User: The target is a DUF3630 family protein from Shewanella.

Target sequence: MPAQLSLNSLEYQAEQQVIAFTAAVDYDSFSSFAERLCQALDCRVIEKQWGADRHQWLLDFEDTYLELHYEDYGQVSWLTAKSHHPQSAEVLVFLLGLMRPYLQAKRSLS

Starting nanobody, numbered sequentially: EVQLVESGGGVVQPGGSLRLSCVASRITLNILFMAWYRQTPGNQRDWLATIFDDGDTYYADSVKGRFTVSRDNAKNTVYLQMNSLRPEDTALYYCRDLPRGYWGQGTLVTVSS

The predicted pose of the binder on its target:
């Protein structure tokens, strides 16, 4: 199915409380990918904003507000908490765990 | 049904160390990730650390550098090594099977003179 959720890279940056990731998406296809991601993470989409070369979605995960970003220059995405409190790190590490199964394997590269 | 049993709690002096164990029974340990939490009376449960199936670990700022989580898949066991213990570490400690949400019964750690 062309709609399968798949990630090319996935990294949690603990000091910044950011989940950085990439997928085979561009500016125009980001919205359909993001809807699928939010469904897989059980996140509710609160608001969608966009500019000339970026997307920013406000999400709710169990009363923790998150921001999902996409920037077209690098075709990179990231997920972060709207405020940095102790529960934000817990939520981000949990969501990281839910995202890990979608990471494409590159085990032949050392 | 997964059953999680924590052990290793006890009374220790400030500056001391303890190692907690969380043994999963009634399934082969193939859970994607496990976490440790603690709770004091009247307060919310605090997340401490998460360990993934490949051994990657993440810690809450409050315990980073003092606590280490590890796992032994052959024994279906996850550990929490606690060093440099302080009186504020006194709490009931729980492990949790993520993402399924199962909890253990907890093991009590008391840090006092």
């Amino acid at each position: 199915m062309p709609a399968q959720l798949s990630l090319n890279s996935l990294e949690y940056q603990a000091e910044q409380q950011v989940i950085a990731f990439t997928a085979a998406v561009d500016y125009d296809s980001f919205s359909s990918f993001a809807e699928r991601l939010c469904q897989a993470l059980d996140c509710r989409v609160i608001e969608k904003q966009w500019g000339a070369d970026r997307h920013q979605w406000l999400l709710d995960f169990e009363d923790t507000y998150l921001e999902l970003h996409y920037e077209d220059y690098g075709q990179v995405s990231w997920l972060t908490a709207k405020s940095h409190h102790p529960q934000s790190a817990e939520v981000l590490v949990f969501l990281l765990g839910l995202m890990r199964p979608y990471l494409q394997a590159k085990r032949s590269l050392s | 049904e997964v059953q999680l049993v924590e052990s290793g709690g006890g009374v220790v002096q400030p500056g001391g160390s303890l190692r907690l164990s969380c043994v999963a029974s009634r399934i082969t340990l193939n859970i994607l990730f496990m976490a440790w939490y603690r709770q004091t009376p009247g307060n919310q449960r605090d997340w401490l650390a998460t360990i993934f199936d490949d051994g990657d670990t993440y810690y809450a700022d409050s315990v980073k550098g003092r606590f280490t989580v590890s796992r032994d898949n052959a024994k279906n066991t996850v550990y929490l090594q606690m060093n440099s213990l302080r009186p504020e570490d006194t709490a009931l400690y729980y492990c949790r099977d993520l993402p399924r949400g199962y909890w253990g019964q907890g093991t009590l750690v008391t840090v006092s003179s």

Every statement about binding here rests on computed structures and predictions, not measurements.

In the binder, CDR1's Phe33 rests against target Phe94 and Gly97, and CDR2's Asp53 forms a salt bridge with target Arg100. Predict the consequence of Phe33Gln with Asp53Leu for target engagement.

Model: Probably much weaker engagement. Gln33 only grazes target Val93, Phe94 and Gly97, and Leu53 makes no lasting contact. Either loss could be responsible.

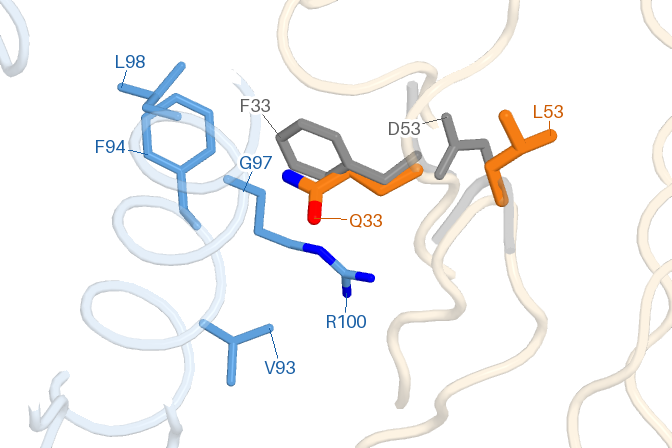
Phe33Gln and Asp53Leu near target Phe94, Gly97 and Arg100, with old side chains gray, new ones orange and target residues blue. In every panel, a dashed line is a polar contact in that particular model; the description keeps to bonds found in a majority of the models.

User: Binder Asp54 also pairs with target Arg100, while binder Leu98, in CDR3, touches target Phe94. Do Asp54Glu and Leu98Ile raise, lower or preserve binding?

Model: They lower predicted binding sharply, leaving no reliable pose. Both are conservative, so side-chain length or branching may matter at one of these sites.

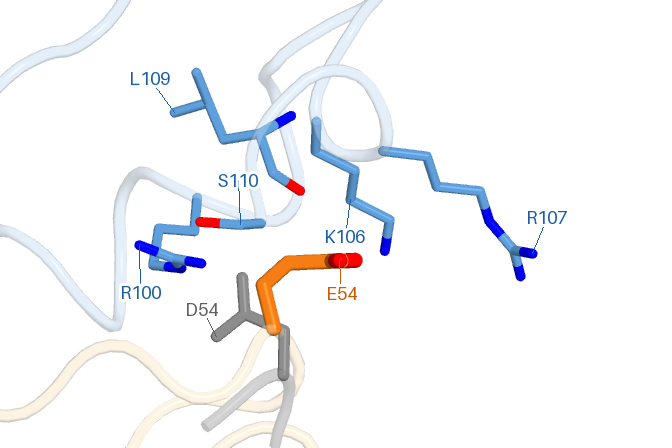
Asp54Glu beside target Arg100, Lys106 and Arg107.

User: After Asp53Leu alone, which removes a charged partner of target Arg100, does the binder bind more or less avidly?

Model: Much less avidly, the prediction suggests, and its placement becomes uncertain. The starting design appears to depend on this aspartate, plausibly for its charge.

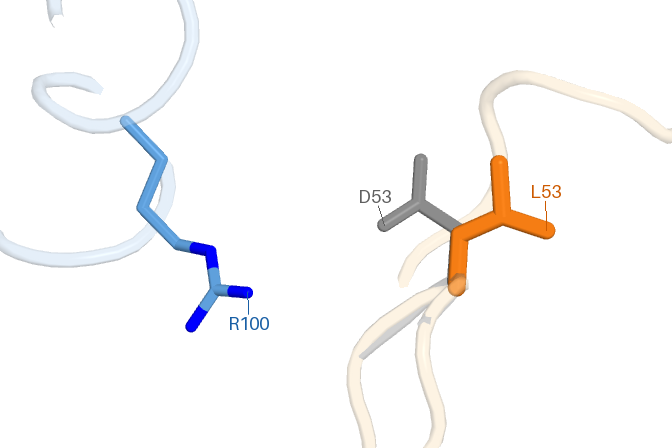
Asp53Leu beside target Arg100.

User: In CDR1, Asn30 has no stable contact, Leu32 brushes target Pro101, and Phe33 meets target Phe94 and Gly97. What should Asn30Pro, Leu32Glu and Phe33Gln do to engagement?

Model: Probably strengthen it, and this mutant becomes the incumbent. Pro30 and Glu32 make no persistent contact, while Gln33 skims target Val93, Phe94 and Gly97. Those contacts don't explain the gain, and no single mutation can be credited.

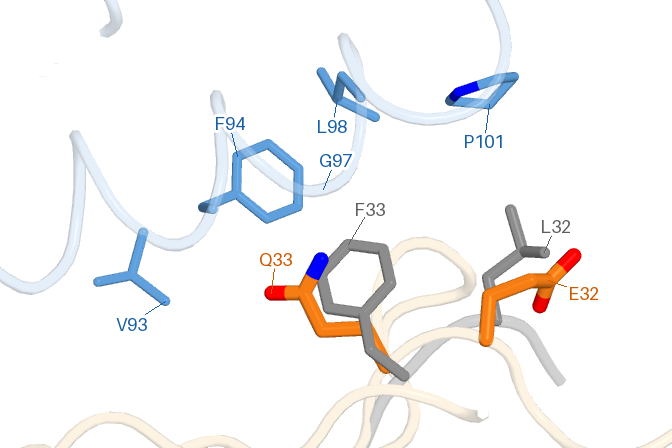
Phe33Gln and Leu32Glu near target Phe94, Gly97 and Pro101.

User: Binder Phe52 covers target Val93, Leu96, Gly97 and Arg100; Asp54 pairs with that arginine; Pro99 touches target Phe94 and Leu98. Indicate how Phe52His, Asp54Glu and Pro99Trp affect binding.

Model: They are predicted to lower it greatly, with no dependable pose. A polar histidine may suit this largely hydrophobic helix face poorly, though the other mutations are also suspects.

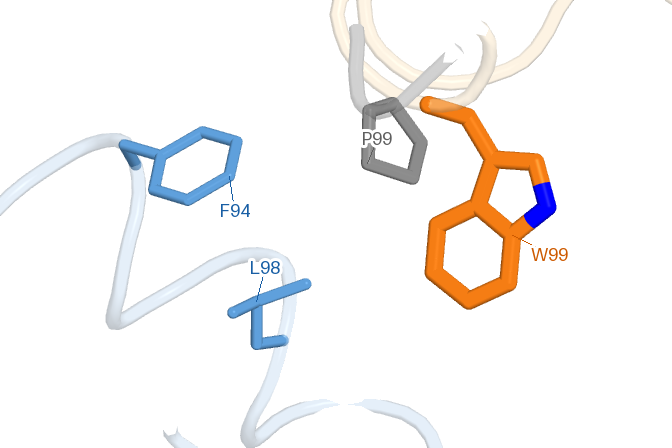
Pro99Trp, overlaid on the earlier design's pose, near target Phe94 and Leu98.

User: CDR2's Tyr58 lies against target Tyr12, Val93 and Leu96. Is binding more or less avid after Tyr58Lys?

Model: Far less avid, it seems, and the complex cannot be modelled with confidence. The ring probably fills a nonpolar patch between strand and helix that a flexible, charged lysine cannot.

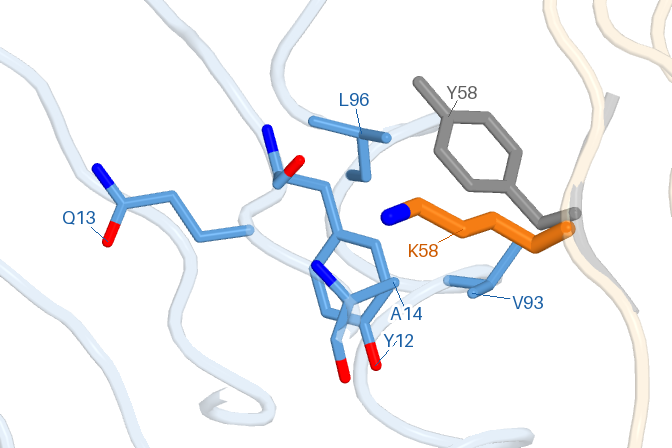
Tyr58Lys, overlaid on the earlier design's pose, near target Tyr12, Val93 and Leu96.

User: Binder Pro99 contacts target Phe94 and Leu98. Predict the consequence of Pro99Asp.

Model: Probably little change in engagement, so the incumbent stays. Asp99 loses both contacts, suggesting that proline contributes little there.

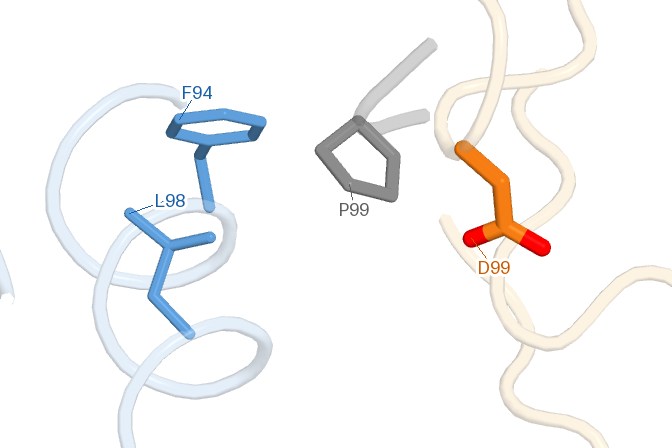
Pro99Asp near target Phe94 and Leu98.

User: Binder Asp53 pairs with target Arg100, and Tyr58 touches target Tyr12, Val93 and Leu96. Do Asp53Arg and Tyr58Arg raise, lower or preserve binding?

Model: They lower it severely in the prediction, which finds no convincing pose. Arg53 may repel the target's arginine, while Arg58 again brings charge to the nonpolar patch.

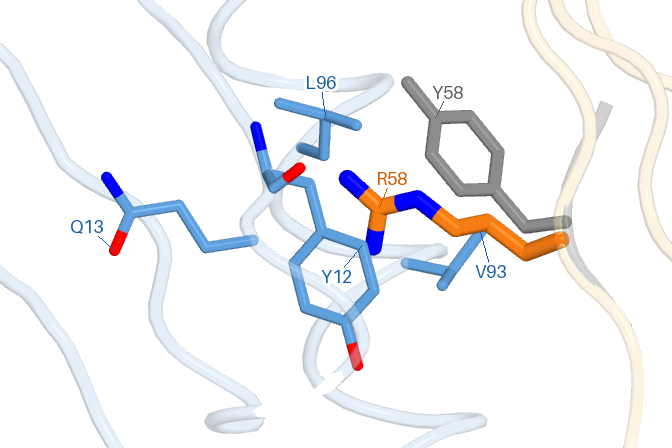
Tyr58Arg, overlaid on the earlier design's pose, near target Tyr12, Val93 and Leu96.

User: Neither Leu29 in CDR1 nor Thr57 in CDR2 consistently touches the target. After Leu29Ser and Thr57Ala, is binding more or less avid?

Model: More avid, as modelled, making this the incumbent. Neither new residue engages the target, so contacts offer no explanation.

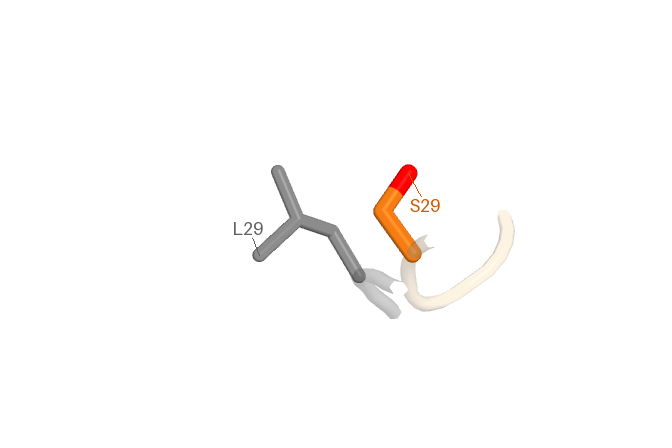
Leu29Ser, with no target residue close enough to draw.

User: Binder Phe52 spans target Val93, Leu96, Gly97 and Arg100; Tyr58 meets target Tyr12, Val93 and Leu96; Pro99 now touches only target Phe94. Predict engagement after Phe52Gly, Tyr58Phe and Pro99Asp.

Model: Probably far weaker, with no trustworthy pose. Pro99Asp was tolerated earlier, and losing the whole ring at 52 is the likeliest cause, though the missing hydroxyl at 58 may contribute.

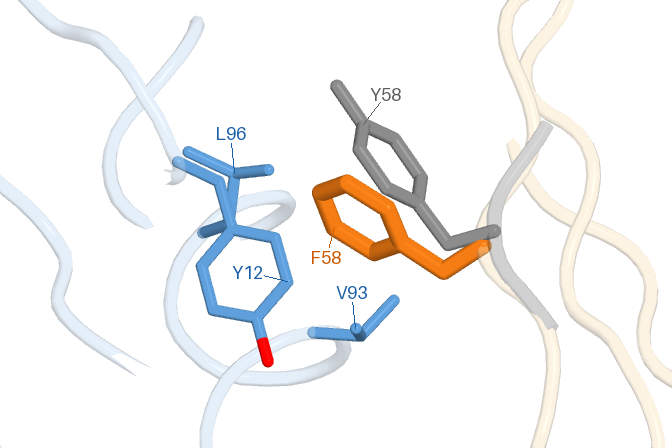
Tyr58Phe, overlaid on the earlier design's pose, near target Tyr12, Val93 and Leu96.

User: Binder Pro30 has no stable contact, Asp53 pairs with target Arg100, and Pro99 touches target Phe94. Indicate the effect of Pro30Arg, Asp53Leu and Pro99Tyr on binding.

Model: They roughly preserve predicted binding, and the incumbent stays. Arg30 and Leu53 make no lasting contact. Tyr99 lies against target Phe94 and Leu98 and hydrogen-bonds to the backbone of target Gly97, while binder Gln33 gains a hydrogen bond to Phe94's backbone. These additions may offset the lost salt bridge.

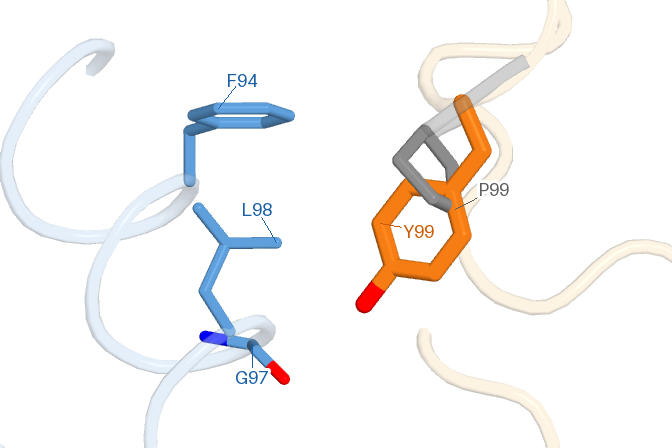
Pro99Tyr near target Phe94, Gly97 and Leu98.

User: Binder Asp56 forms another salt bridge with target Arg100, and Tyr58 contacts target Tyr12, Val93 and Leu96. How avid is binding after Asp56Gly and Tyr58Asn?

Model: Much less avid, the model suggests. Gly56 loses the bridge, and Asn58 keeps Tyr12 and Val93 but not Leu96. Binder Phe52 also loses target Val93, and Pro99 loses target Phe94, hinting at wider loosening.

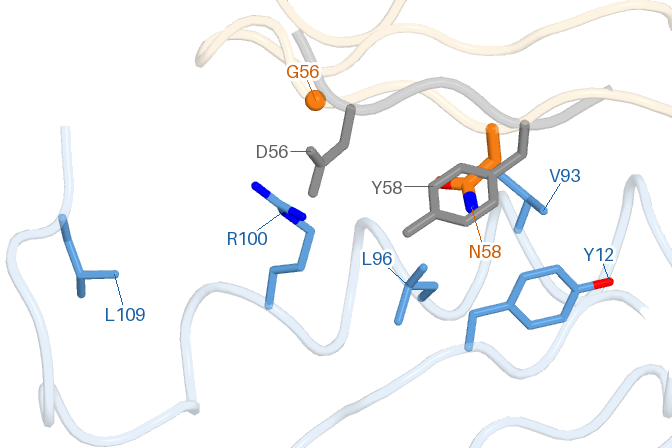
Tyr58Asn and Asp56Gly near target Tyr12, Val93, Leu96 and Arg100.

User: Binder Asp54 pairs with target Arg100, Tyr58 occupies the patch by target Tyr12, and Pro99 touches target Phe94. Predict the consequence of Asp54His, Tyr58Ile and Pro99Val.

Model: Probably much weaker engagement, with the binder's position unresolved. Losing an acid and an aromatic ring together could explain it, but their shares are unknown.

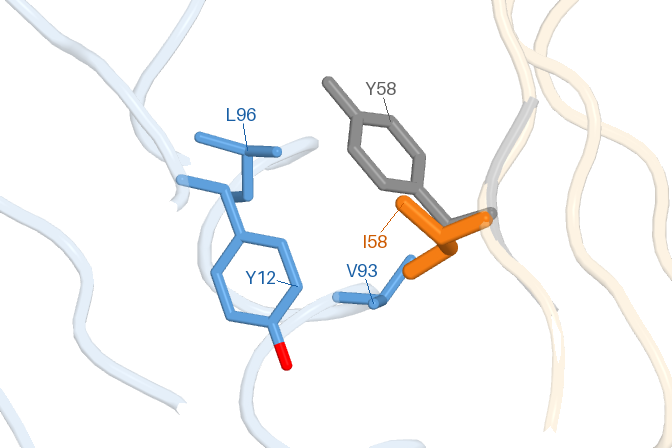
Tyr58Ile, overlaid on the earlier design's pose, near target Tyr12, Val93 and Leu96.

User: Does Pro99Leu, replacing the binder proline against target Phe94, raise, lower or preserve binding?

Model: It raises predicted binding and gives a new incumbent. Leu99 still touches Phe94, and binder Gln33 now nestles against that residue and hydrogen-bonds to its backbone. Meanwhile, binder Phe52 loses target Val93, and Asp53 loses its salt bridge. Leucine may let the binder settle more snugly around Phe94.

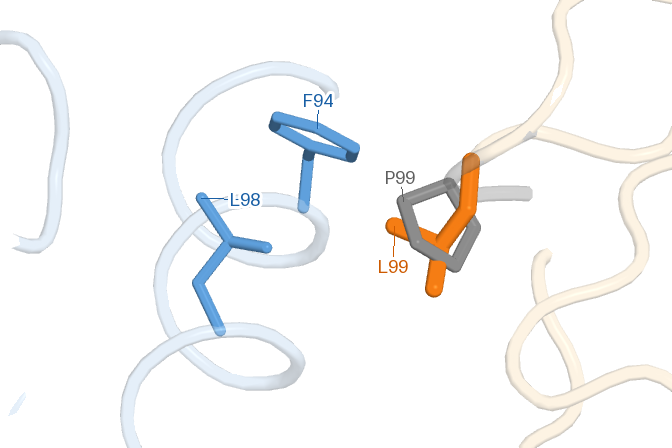
Pro99Leu near target Phe94 and Leu98.

User: Binder Gln33 has that hydrogen bond and touches target Phe94 and Gly97, while Asp53 now lacks a stable partner. After Gln33Met and Asp53Leu, is binding more or less avid?

Model: Apparently neither; predicted binding is about level, so the incumbent stays. Met33 gives up the hydrogen bond but contacts target Phe94, Gly97 and Leu98, and binder Phe52 regains target Val93. Leu53 remains unengaged, probably costing little now that the bridge is already gone.

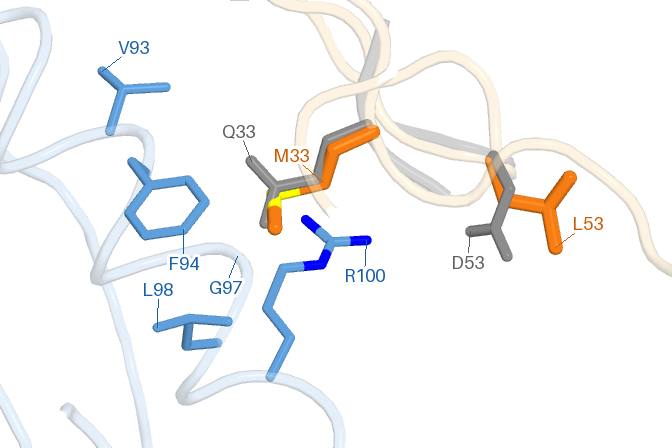
Gln33Met and Asp53Leu near target Phe94, Gly97, Leu98 and Arg100.

User: Binder Phe52 touches target Leu96, Gly97 and Arg100, Asp53 is unpaired, and binder Leu98 meets target Phe94. Predict engagement after Phe52Trp, Asp53Gln and Leu98Glu.

Model: Probably far weaker, and no credible pose emerges. Tryptophan may crowd the helix, or glutamate may sit badly against Phe94's ring.

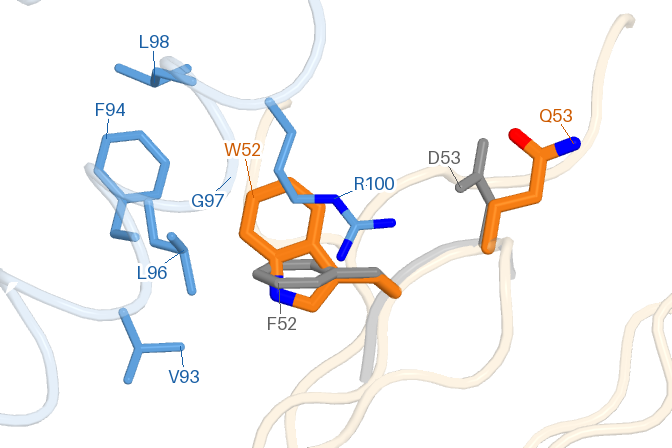
Phe52Trp and Asp53Gln, overlaid on the earlier design's pose, near target Leu96, Gly97 and Arg100.

User: Binder Tyr58 contacts target Tyr12, Val93 and Leu96, and Leu99 contacts target Phe94. Do Tyr58Ile and Leu99Phe raise, lower or preserve binding?

Model: They lower it considerably, by prediction. Ile58 keeps Tyr12 and Val93 but misses Leu96. Phe99 touches target Phe94 and Leu98, while binder Gln33 loses its packing against Phe94. Position 58 is the likelier culprit, since an aromatic at 99 appeared in an earlier neutral mutant.

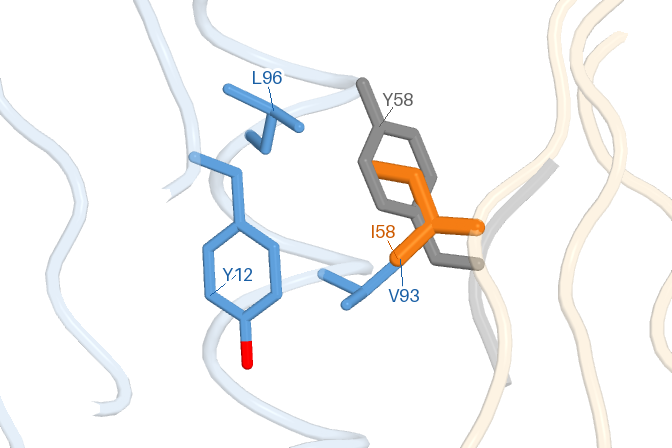
Tyr58Ile near target Tyr12, Val93 and Leu96.

User: Binder Phe52 lies over target Leu96, Gly97 and Arg100, Tyr58 by target Tyr12, Val93 and Leu96, and Leu98 against target Phe94. How avid is binding after Phe52Trp, Tyr58Ile and Leu98Tyr?

Model: Far less avid, the prediction indicates, with no settled pose. Three hydrophobic contacts change shape at once, so none can be singled out.

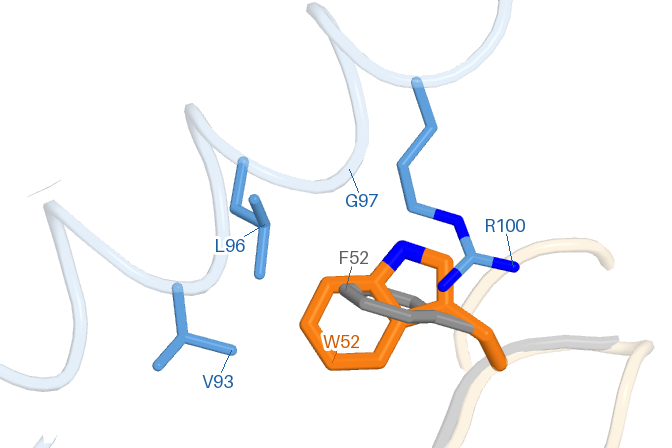
Phe52Trp, overlaid on the earlier design's pose, near target Val93, Leu96, Gly97 and Arg100.

User: Which design is best overall, and what does this target want?

Model: The best carries Leu29Ser, Asn30Pro, Leu32Glu, Phe33Gln, Thr57Ala and Pro99Leu. It is predicted to bind far better than the start, with a confidently modelled interface.

Final sequence: EVQLVESGGGVVQPGGSLRLSCVASRITSPIEQMAWYRQTPGNQRDWLATIFDDGDAYYADSVKGRFTVSRDNAKNTVYLQMNSLRPEDTALYYCRDLLRGYWGQGTLVTVSS

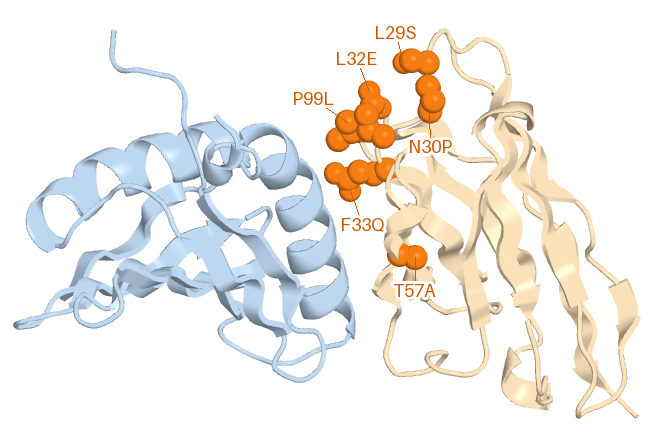
The final complex, with the target pale blue, the binder pale orange and side chains that differ from the start as orange spheres.

The predictions favor hydrophobic cover along the target's helix, with acids beside its Arg100. In the binder, that means Phe52 over target Leu96 and Gly97, Tyr58 reaching target Tyr12, Val93 and Leu96, and Asp54 and Asp56 pairing with Arg100. Asp53 matters at the start but appears dispensable later.

Around target Phe94, they favor binder leucines at 98 and 99 and glutamine at 33, with methionine a plausible alternative there. In the framework, never varied, Tyr37 hydrogen-bonds to target Glu90 and Trp47 covers target Ala89, Glu90 and Val93; CDR2's Thr50 also touches Val93.

The predictions argue against replacing binder residues 52, 54, 56, 58 or 98. Every mutant that did so fared far worse, although only Tyr58Lys isolates one of those positions. Position 99 and the binder's CDR1 appear to offer more freedom.